# Fitting a minibinder to a Roadblock/LAMTOR2 domain

How does a protein grip a surface with so little to hold? This site on an archaeal Roadblock/LAMTOR2 domain-containing protein is a helical face rich in alanine and glycine, with a few larger hydrophobic side chains and a charged loop alongside. A binder has to cover the nonpolar part while giving the polar rim suitable partners.

The target sequence: MTLVEMVRALRDATKAEAAAVINRDGAVVAADLPPSVSQETFSIMCAAILGAGMTASTELRHAAPHRVVLESEDATVLILEVGRRAMLVLVVPPERHSAELDAIVARFVQAAARELD

The starting design, a 92-residue minibinder: SEKEKRERRAREIRRILKQLILVLILVARSAGDDEMIEYLKKAFKKAKTASEEEMVEMFFEIAKALKKAGHDALSRFVRKMYREHVLKVLAE

Computed backbone of the complex, before any changes:
């Protein structure tokens, strides 16, 4: 199964609005995003968010975050490390962020990390 | 006046360039590229006082540096921001 197929399967399994695997420099590896989303701009901004989180954690003298969560009225955005050089971005309705979703995401992250390295 | 228009134009290009460089620094941090971070910090400092012509050149210099460092997606993003925002300002 290709990484693109894995991302599509993840989106289906989680009922996510969007799913992507992105290198930490913002390069898209595999994405399944709504047509209205500028893929390039979105992935660069997610990488910037991760970098900001790393910077903030360093100021507190803490380790880099394993994930960043954006919670708004109508969406939860999960940005999670995948291996050393990538991240998963998943956008779901807030009510779908559950232990079951976290388990699905954890299995995906492990499989995707093996595929990338 | 024309002088005021040119000064307003340069101010707008400077704002765009500085905001872009700050985003690039955050992405370079995510990528763990410390050498690129140092390059971009110097570029940010230069942008504070650069002329309009120098700032236009900086967009291309930064895009080229990103590509040489292997950050093709970031390089394309810089070129896109120039085309979508800076060219509009220069045309006014």
């Amino acid at each position: 199964m290709t990484l693109v197929e894995m991302v599509r399967a993840l989106r289906d399994a989680t009922k996510a609005e969007a799913a992507a695997v992105i290198n930490r420099d913002g390069a898209v590896v595999a994405a399944d995003l709504p047509p209205s989303v500028s893929q390039e701009t979105f992935s660069i901004m997610c990488a910037a968010i991760l970098g900001a989180g790393m910077t903030a954690s360093t100021e507190l003298r803490h380790a880099a975050p394993h994930r960043v969560v954006l919670e708004s009225e109508d969406a939860t955005v999960l940005i999670l490390e995948v291996g050393r050089r990538a991240m998963l971005v998943l956008v779901v309705p807030p009510e779908r962020h559950s232990a079951e979703l976290d388990a699905i995401v954890a299995r995906f992250v492990q499989a995707a990390a093996r595929e990338l390295d | 006046s024309e002088k005021e228009k040119r000064e307003r134009r340069a101010r707008e290009i400077r704002r765009i360039l500085k905001q872009l460089i700050l985003v690039l620094i955050l992405v370079a941090r995510s990528a763990g590229d410390d050498e690129m971070i140092e390059y971009l910090k110097k570029a940010f400092k230069k942008a504070k006082t650069a002329s309009e012509e120098e700032m236009v050149e900086m967009f291309f210099e930064i895009a080229k540096a990103l590509k040489k460092a292997g950050h093709d997606a970031l390089s394309r993003f810089v070129r896109k921001m120039y085309r979508e925002h800076v060219l509009k300002v220069l045309a006014e």

Every structure here is computed, and every effect on binding is a model's judgment of the interface rather than a measurement. Substitutions are always in the binder. Each round is compared with the reference, the best design so far, which is initially the starting design.

## The helical face

What happens with L26I, where the binder's first helix rests a leucine on the target's A48 and A52? Computed binding drops steeply, and no reliable bound arrangement emerges. The two side chains are isomers, so shape is the likely cause: isoleucine branches next to the backbone, where this close approach may leave little room.

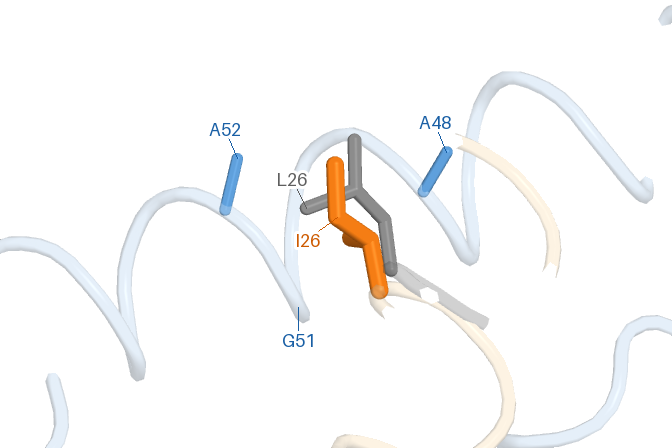
L26I beside the target's A48, G51 and A52, with the old side chain in gray, the new one in orange and target residues in blue. Each close-up shows one of several predicted models, with close polar atoms joined by dashes; the text goes by what most predictions agree on, which may be fewer bonds.

What about L26V, R29N, F77A and K80Q together? Besides L26, this replaces R29, which lies on the target's G51 and M54 and hydrogen-bonds to T58; F77, which covers I44 and M45; and K80, which hydrogen-bonds to S38 and T41. The modelled interaction gets much weaker, with no trustworthy placement. Valine repeats the early branch, but any of these changes could contribute.

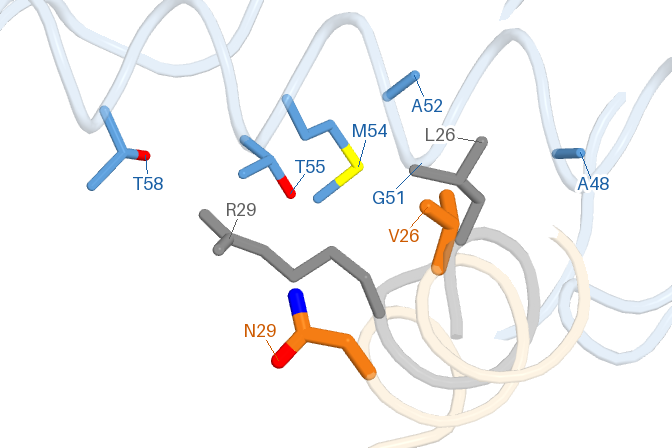
L26V and R29N with the target's A48, G51, A52, M54, T55 and T58.

How do V27I, R29Q, L74P and R76L fare? V27 nestles against the target's D25, A47 and A48, R29 reaches M54, L74 touches I44, and R76 forms a salt bridge with E40. The set is expected to hurt, and the docking becomes uncertain. Proline may disrupt the binder's fourth helix, and leucine cannot keep the salt bridge, though neither effect is isolated.

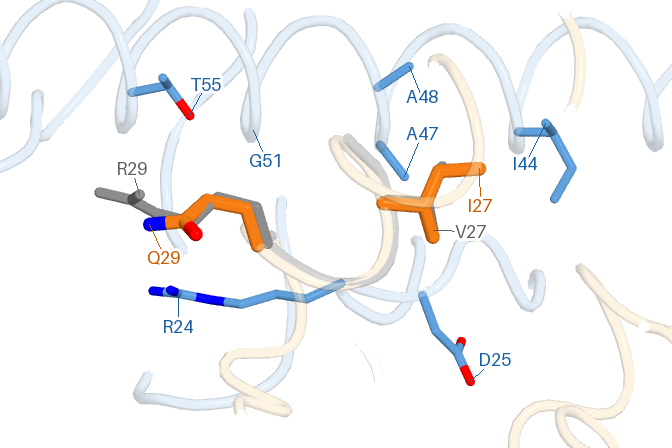
V27I and R29Q near the target's R24, D25, I44, A47, A48, G51 and T55.

## Where the helix meets the loop

Take V27M alone: what does methionine do in valine's place among the target's D25, A47 and A48? It is predicted to be strongly deleterious, leaving no dependable complex. Both residues are hydrophobic, so the longer chain probably exceeds the available space.

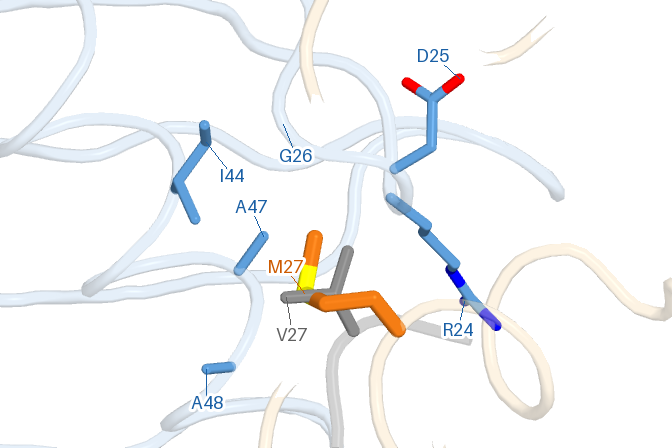
V27M among the target's R24, D25, G26, I44, A47 and A48.

Suppose we combine L26F, V27F, L74K and K80Q, changing the contacts with the target's alanines, I44, S38 and T41? Computed binding falls sharply, and the model cannot place the binder with assurance. Adjacent rings may crowd the shallow face, while lysine brings charge to a hydrophobic contact.

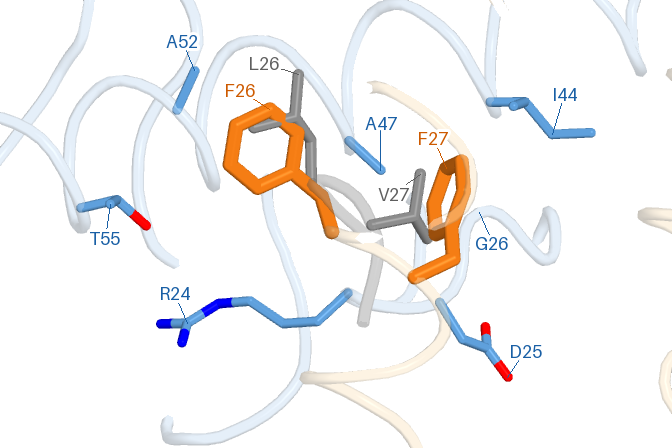
V27F and L26F with the target's R24, D25, G26, I44, A47, A52 and T55.

And L26H, R29Y, S30V and K80Y? Along with the contacts at the target's A48, G51 and T41, this alters S30, which lies against the target's R24 and hydrogen-bonds to its backbone. The modelled interaction is far weaker and its geometry unresolved. Valine lacks serine's hydroxyl, a plausible cost, but the new rings could matter as much.

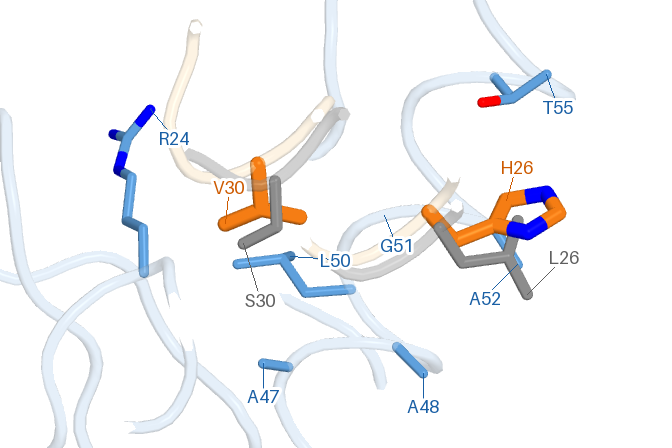
S30V and L26H near the target's R24, A47, A48, L50, G51, A52 and T55.

Where do L26M, V27T, R29I and F77S lead, given that the old residues cover the target's helical face from I44 to M54? They are expected to hurt badly, and no convincing binding mode appears. Threonine and serine put hydroxyls where nonpolar groups sat, which may spoil the packing.

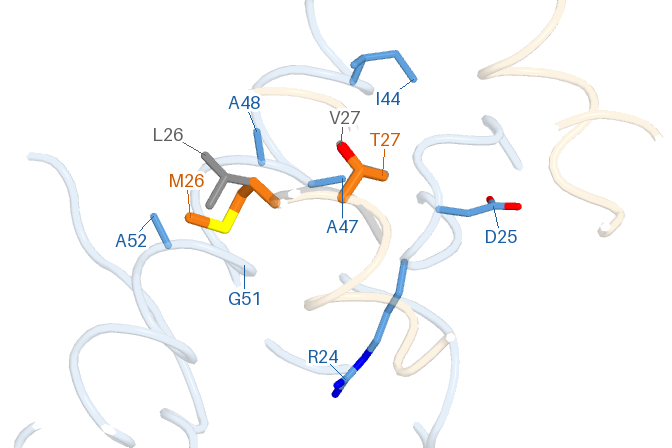
L26M and V27T laid onto the earlier design's pose, with the target's R24, D25, I44, A47, A48, G51 and A52.

What of just R29K and F77S, replacing the arginine that bonds to the target's T58 and the ring over I44 and M45? Computed binding goes down, without a settled position for the binder. Lysine keeps the charge, so losing the ring is a reasonable suspect, although the pair cannot be separated.

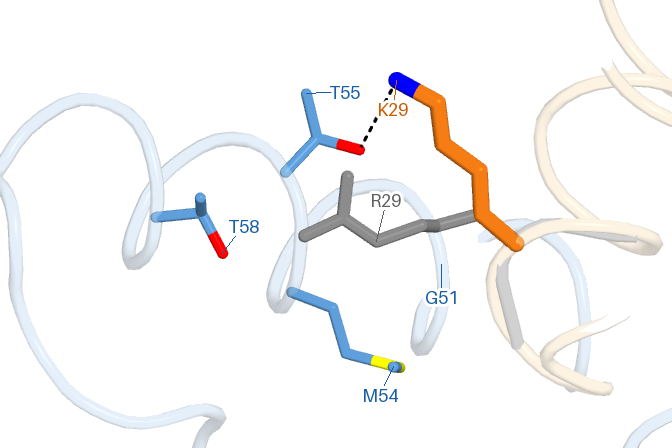
R29K with the target's G51, M54, T55 and T58.

What do A31V and A73S do to the binder alanines that touch the target's D25 and A27, respectively? The prediction is a large loss of binding, with no credible complex. Valine may be too bulky against the loop, or serine's hydroxyl may be poorly accommodated.

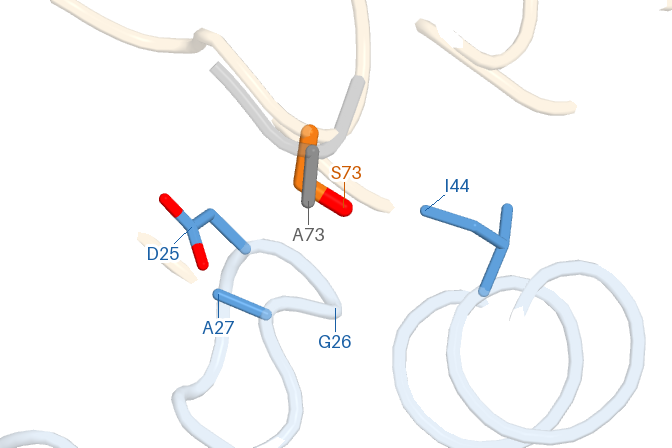
A73S beside the target's D25, G26, A27 and I44.

How does V27L compare with the valine that meets the target's D25, A47 and A48? The modelled interaction weakens greatly, and the binder again finds no clear seat. Together with the methionine result, this suggests a space too tight for side chains longer than valine.

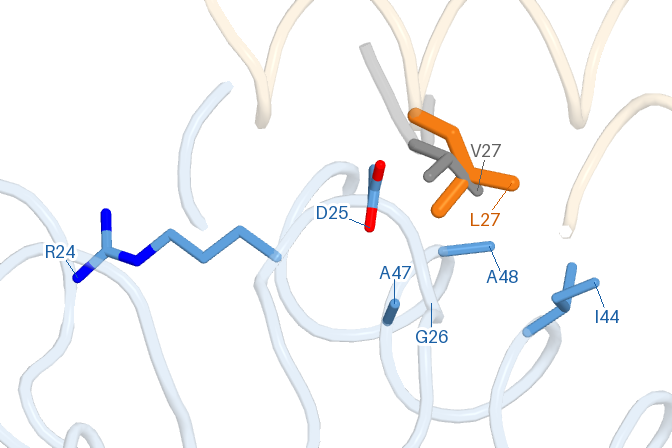
V27L among the target's R24, D25, G26, I44, A47 and A48.

## Across both contact helices

What follows from L26A and L74A, trimming the leucines on the target's A48, A52 and I44? The pair is predicted to be neutral, so the reference stands. The binder's A26 keeps the target's A48, A74 only grazes D25 and I44, and the binder's K80 loses its bond to S38. Apparently neither leucine's bulk is essential.

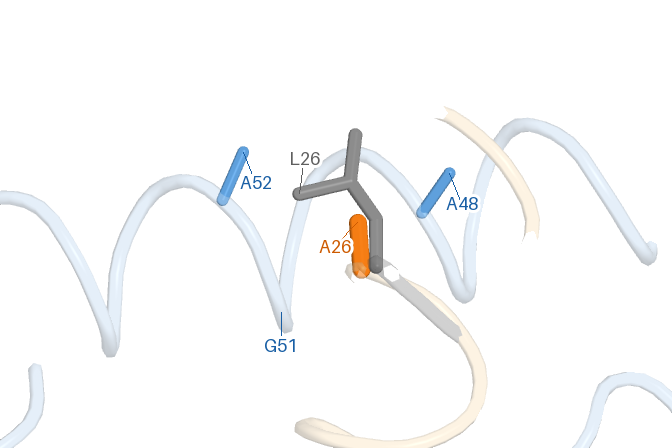
L26A facing the target's A48, G51 and A52.

Now consider R29H, A31H, A73Y and F77M: what happens at their contacts with the target's M54, D25, A27 and I44? Computed binding plunges, and the arrangement is too uncertain to read. Rings in place of the two alanines could push the binder off the loop, though the other changes may share the blame.

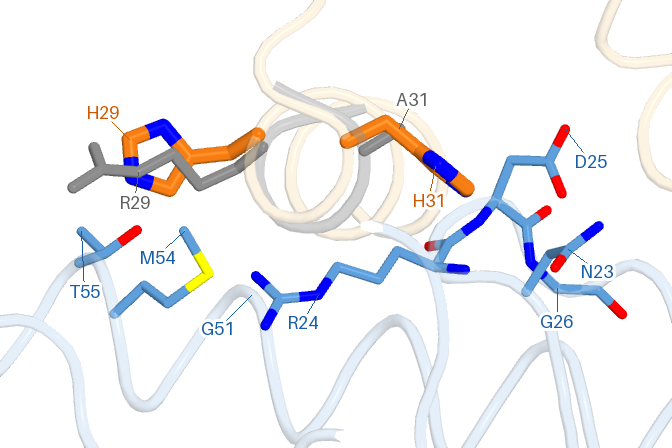
R29H and A31H laid onto the earlier design's pose, with the target's N23, R24, D25, G26, G51, M54 and T55.

What about L26D and F77Y, which add polarity over the target's A48 and A52 and over I44 and M45? The modelled interaction gets stronger, and this design becomes the reference. The binder's D26 still touches both alanines, and Y77 rests on I44. Aspartate is compact and tyrosine preserves the ring, but the contacts neither explain the gain nor show which substitution supplies it.

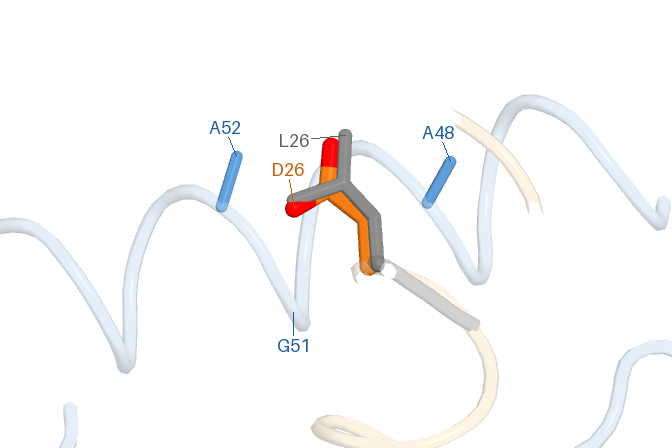
L26D facing the target's A48, G51 and A52.

On that background, how do V23A, S30N, L74I and R76V behave? V23 touches the target's M45, S30 bonds to the R24 backbone, L74 meets I44, and R76 has no persistent partner in this reference. The set is predicted to be deleterious.

N30 hydrogen-bonds to the target's R24 and the A47 backbone and reaches L50 and G51, while I74 keeps I44 and the binder's Y77 gains T41. However, A23 leaves M45 and merely brushes A48, and the binder's R29 loses G51. The lost packing may outweigh the new bonds.

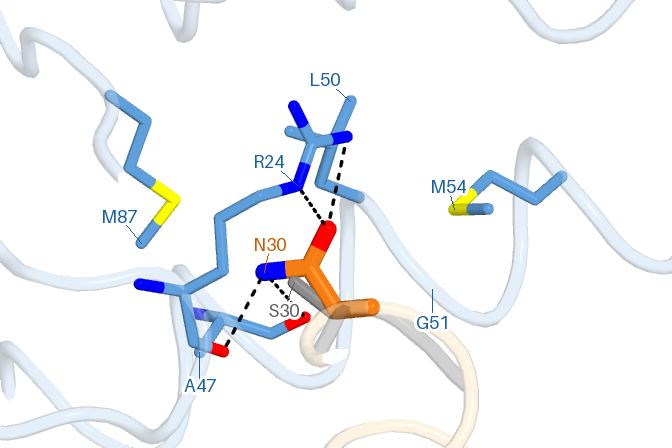
S30N with the target's R24, A47, L50, G51, M54 and M87.

## The rim and the scaffold

What results from R29Q, E38K, E52Q and L74I? R29 spans the target's G51, M54 and T58, and L74 touches I44, while the binder's E38 and E52 make no lasting contact. Computed binding goes up, and all four substitutions enter the reference. Q29 retains only G51, I74 stays on I44, and K38 and Q52 remain without partners. Arginine's long reach seems dispensable. The shift toward positive charge might help, but the contacts offer no explanation.

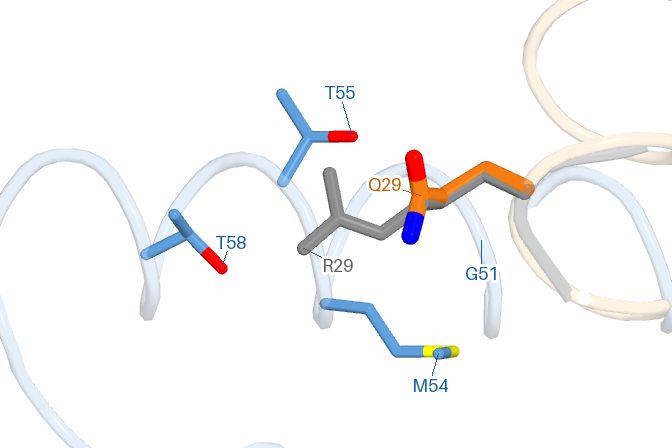
R29Q with the target's G51, M54, T55 and T58.

What does A73T change, where the binder's alanine touches the target's A27? Computed binding holds about level, and the reference keeps alanine. T73 also reaches the target's G26, E40 and I44, but the binder's Y77 loses a contact with M45. There seems to be room for threonine, with gains and losses perhaps cancelling.

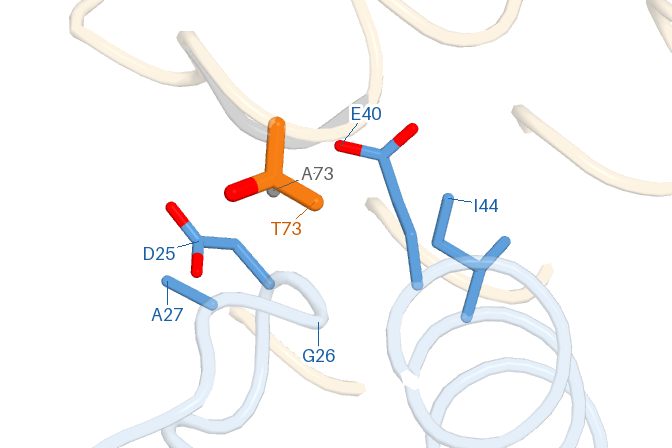
A73T beside the target's D25, G26, A27, E40 and I44.

How about V23I and H71Y, where valine meets the target's M45 and a loop histidine lies against and hydrogen-bonds to D25? The pair is expected to hurt severely, and no well-defined complex forms. Tyrosine probably cannot reproduce histidine's bonding geometry, although isoleucine might also crowd M45.

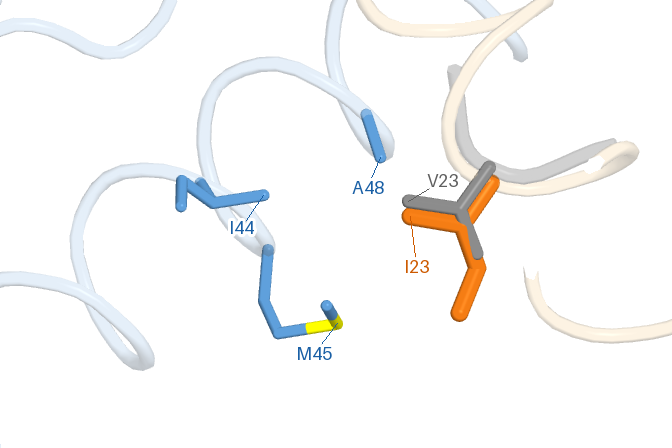
V23I near the target's I44, M45 and A48.

What comes of D26A and S30F, replacing the aspartate on the target's A48 and A52 and the serine bonded to R24? The modelled interaction becomes much weaker, with the binder's position in doubt. Alanine was tolerated at 26 in an earlier background, so suspicion falls on phenylalanine, which adds bulk and removes the hydroxyl.

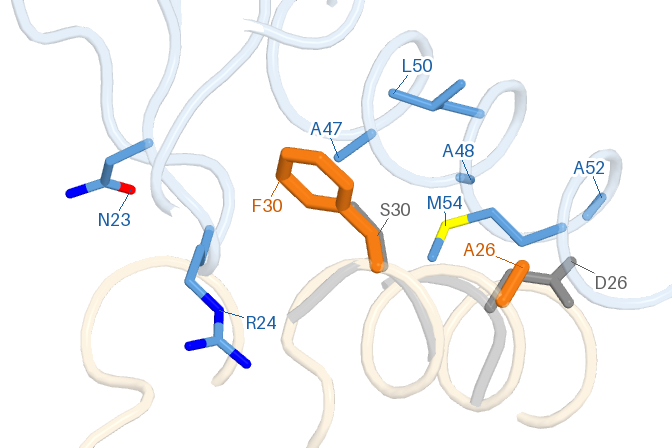
S30F and D26A with the target's N23, R24, A47, A48, L50, A52 and M54.

And L66A, in the binder's third helix, where the leucine has no regular contact with the target? It is predicted to be beneficial and joins the reference. A66 stays out of the interface, yet the binder's A73 gains the target's G26, K80 comes to lie on E40, and I74 leaves I44. A smaller side chain may let the fourth helix settle differently.

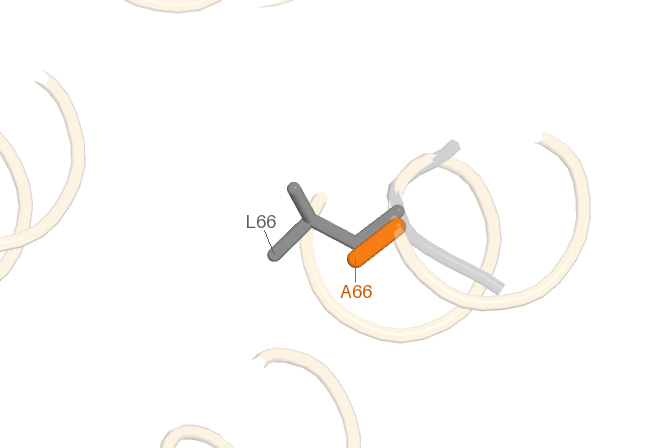
L66A, with no target residue close enough to be drawn.

## What the target wants

The best design carries L26D, R29Q, E38K, E52Q, L66A, L74I and F77Y. Its interface is confidently modelled, and its computed binding is far stronger than that of the start.

Its sequence: SEKEKRERRAREIRRILKQLILVLIDVAQSAGDDEMIKYLKKAFKKAKTASQEEMVEMFFEIAKAAKKAGHDAISRYVRKMYREHVLKVLAE

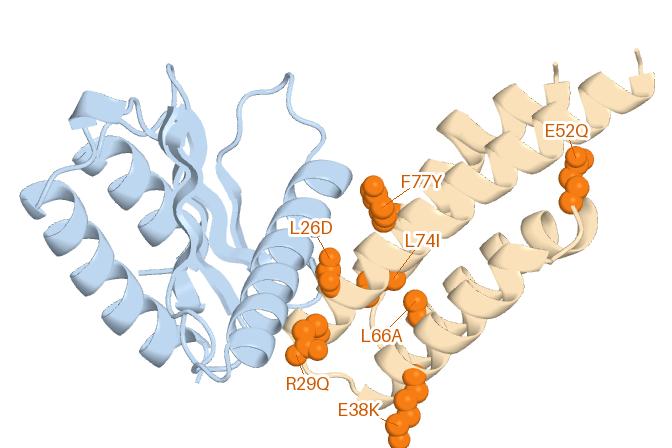
The whole final complex, with the target in pale blue, the binder in pale orange and side chains that differ from the start as orange spheres.

The predictions favor compact side chains along the binder's first helix. Valine at 27 fits against the target's D25, A47 and A48, where leucine and methionine are strongly disfavored. Position 26, over A48 and A52, accepts leucine, alanine or aspartate in the combinations tried, but isoleucine fares badly. Valine at 23 covers M45, and glutamine suffices at 29 beside G51.

At the target's loop, the favored design keeps the binder's S30 bonded to the R24 backbone, H71 bonded to D25, and small residues at 31 and 73. Its fourth helix lays an aromatic ring at 77 over the target's T41 and I44, with the binder's R76 and K80 meeting E40. Much of this rests on grouped substitutions, so the individual preferences are tentative.

The models argue against adding bulk near the loop, stripping the ring from 77, or assuming that extra contacts will raise affinity. They favor a close, uncrowded fit, which even a residue outside the interface can improve.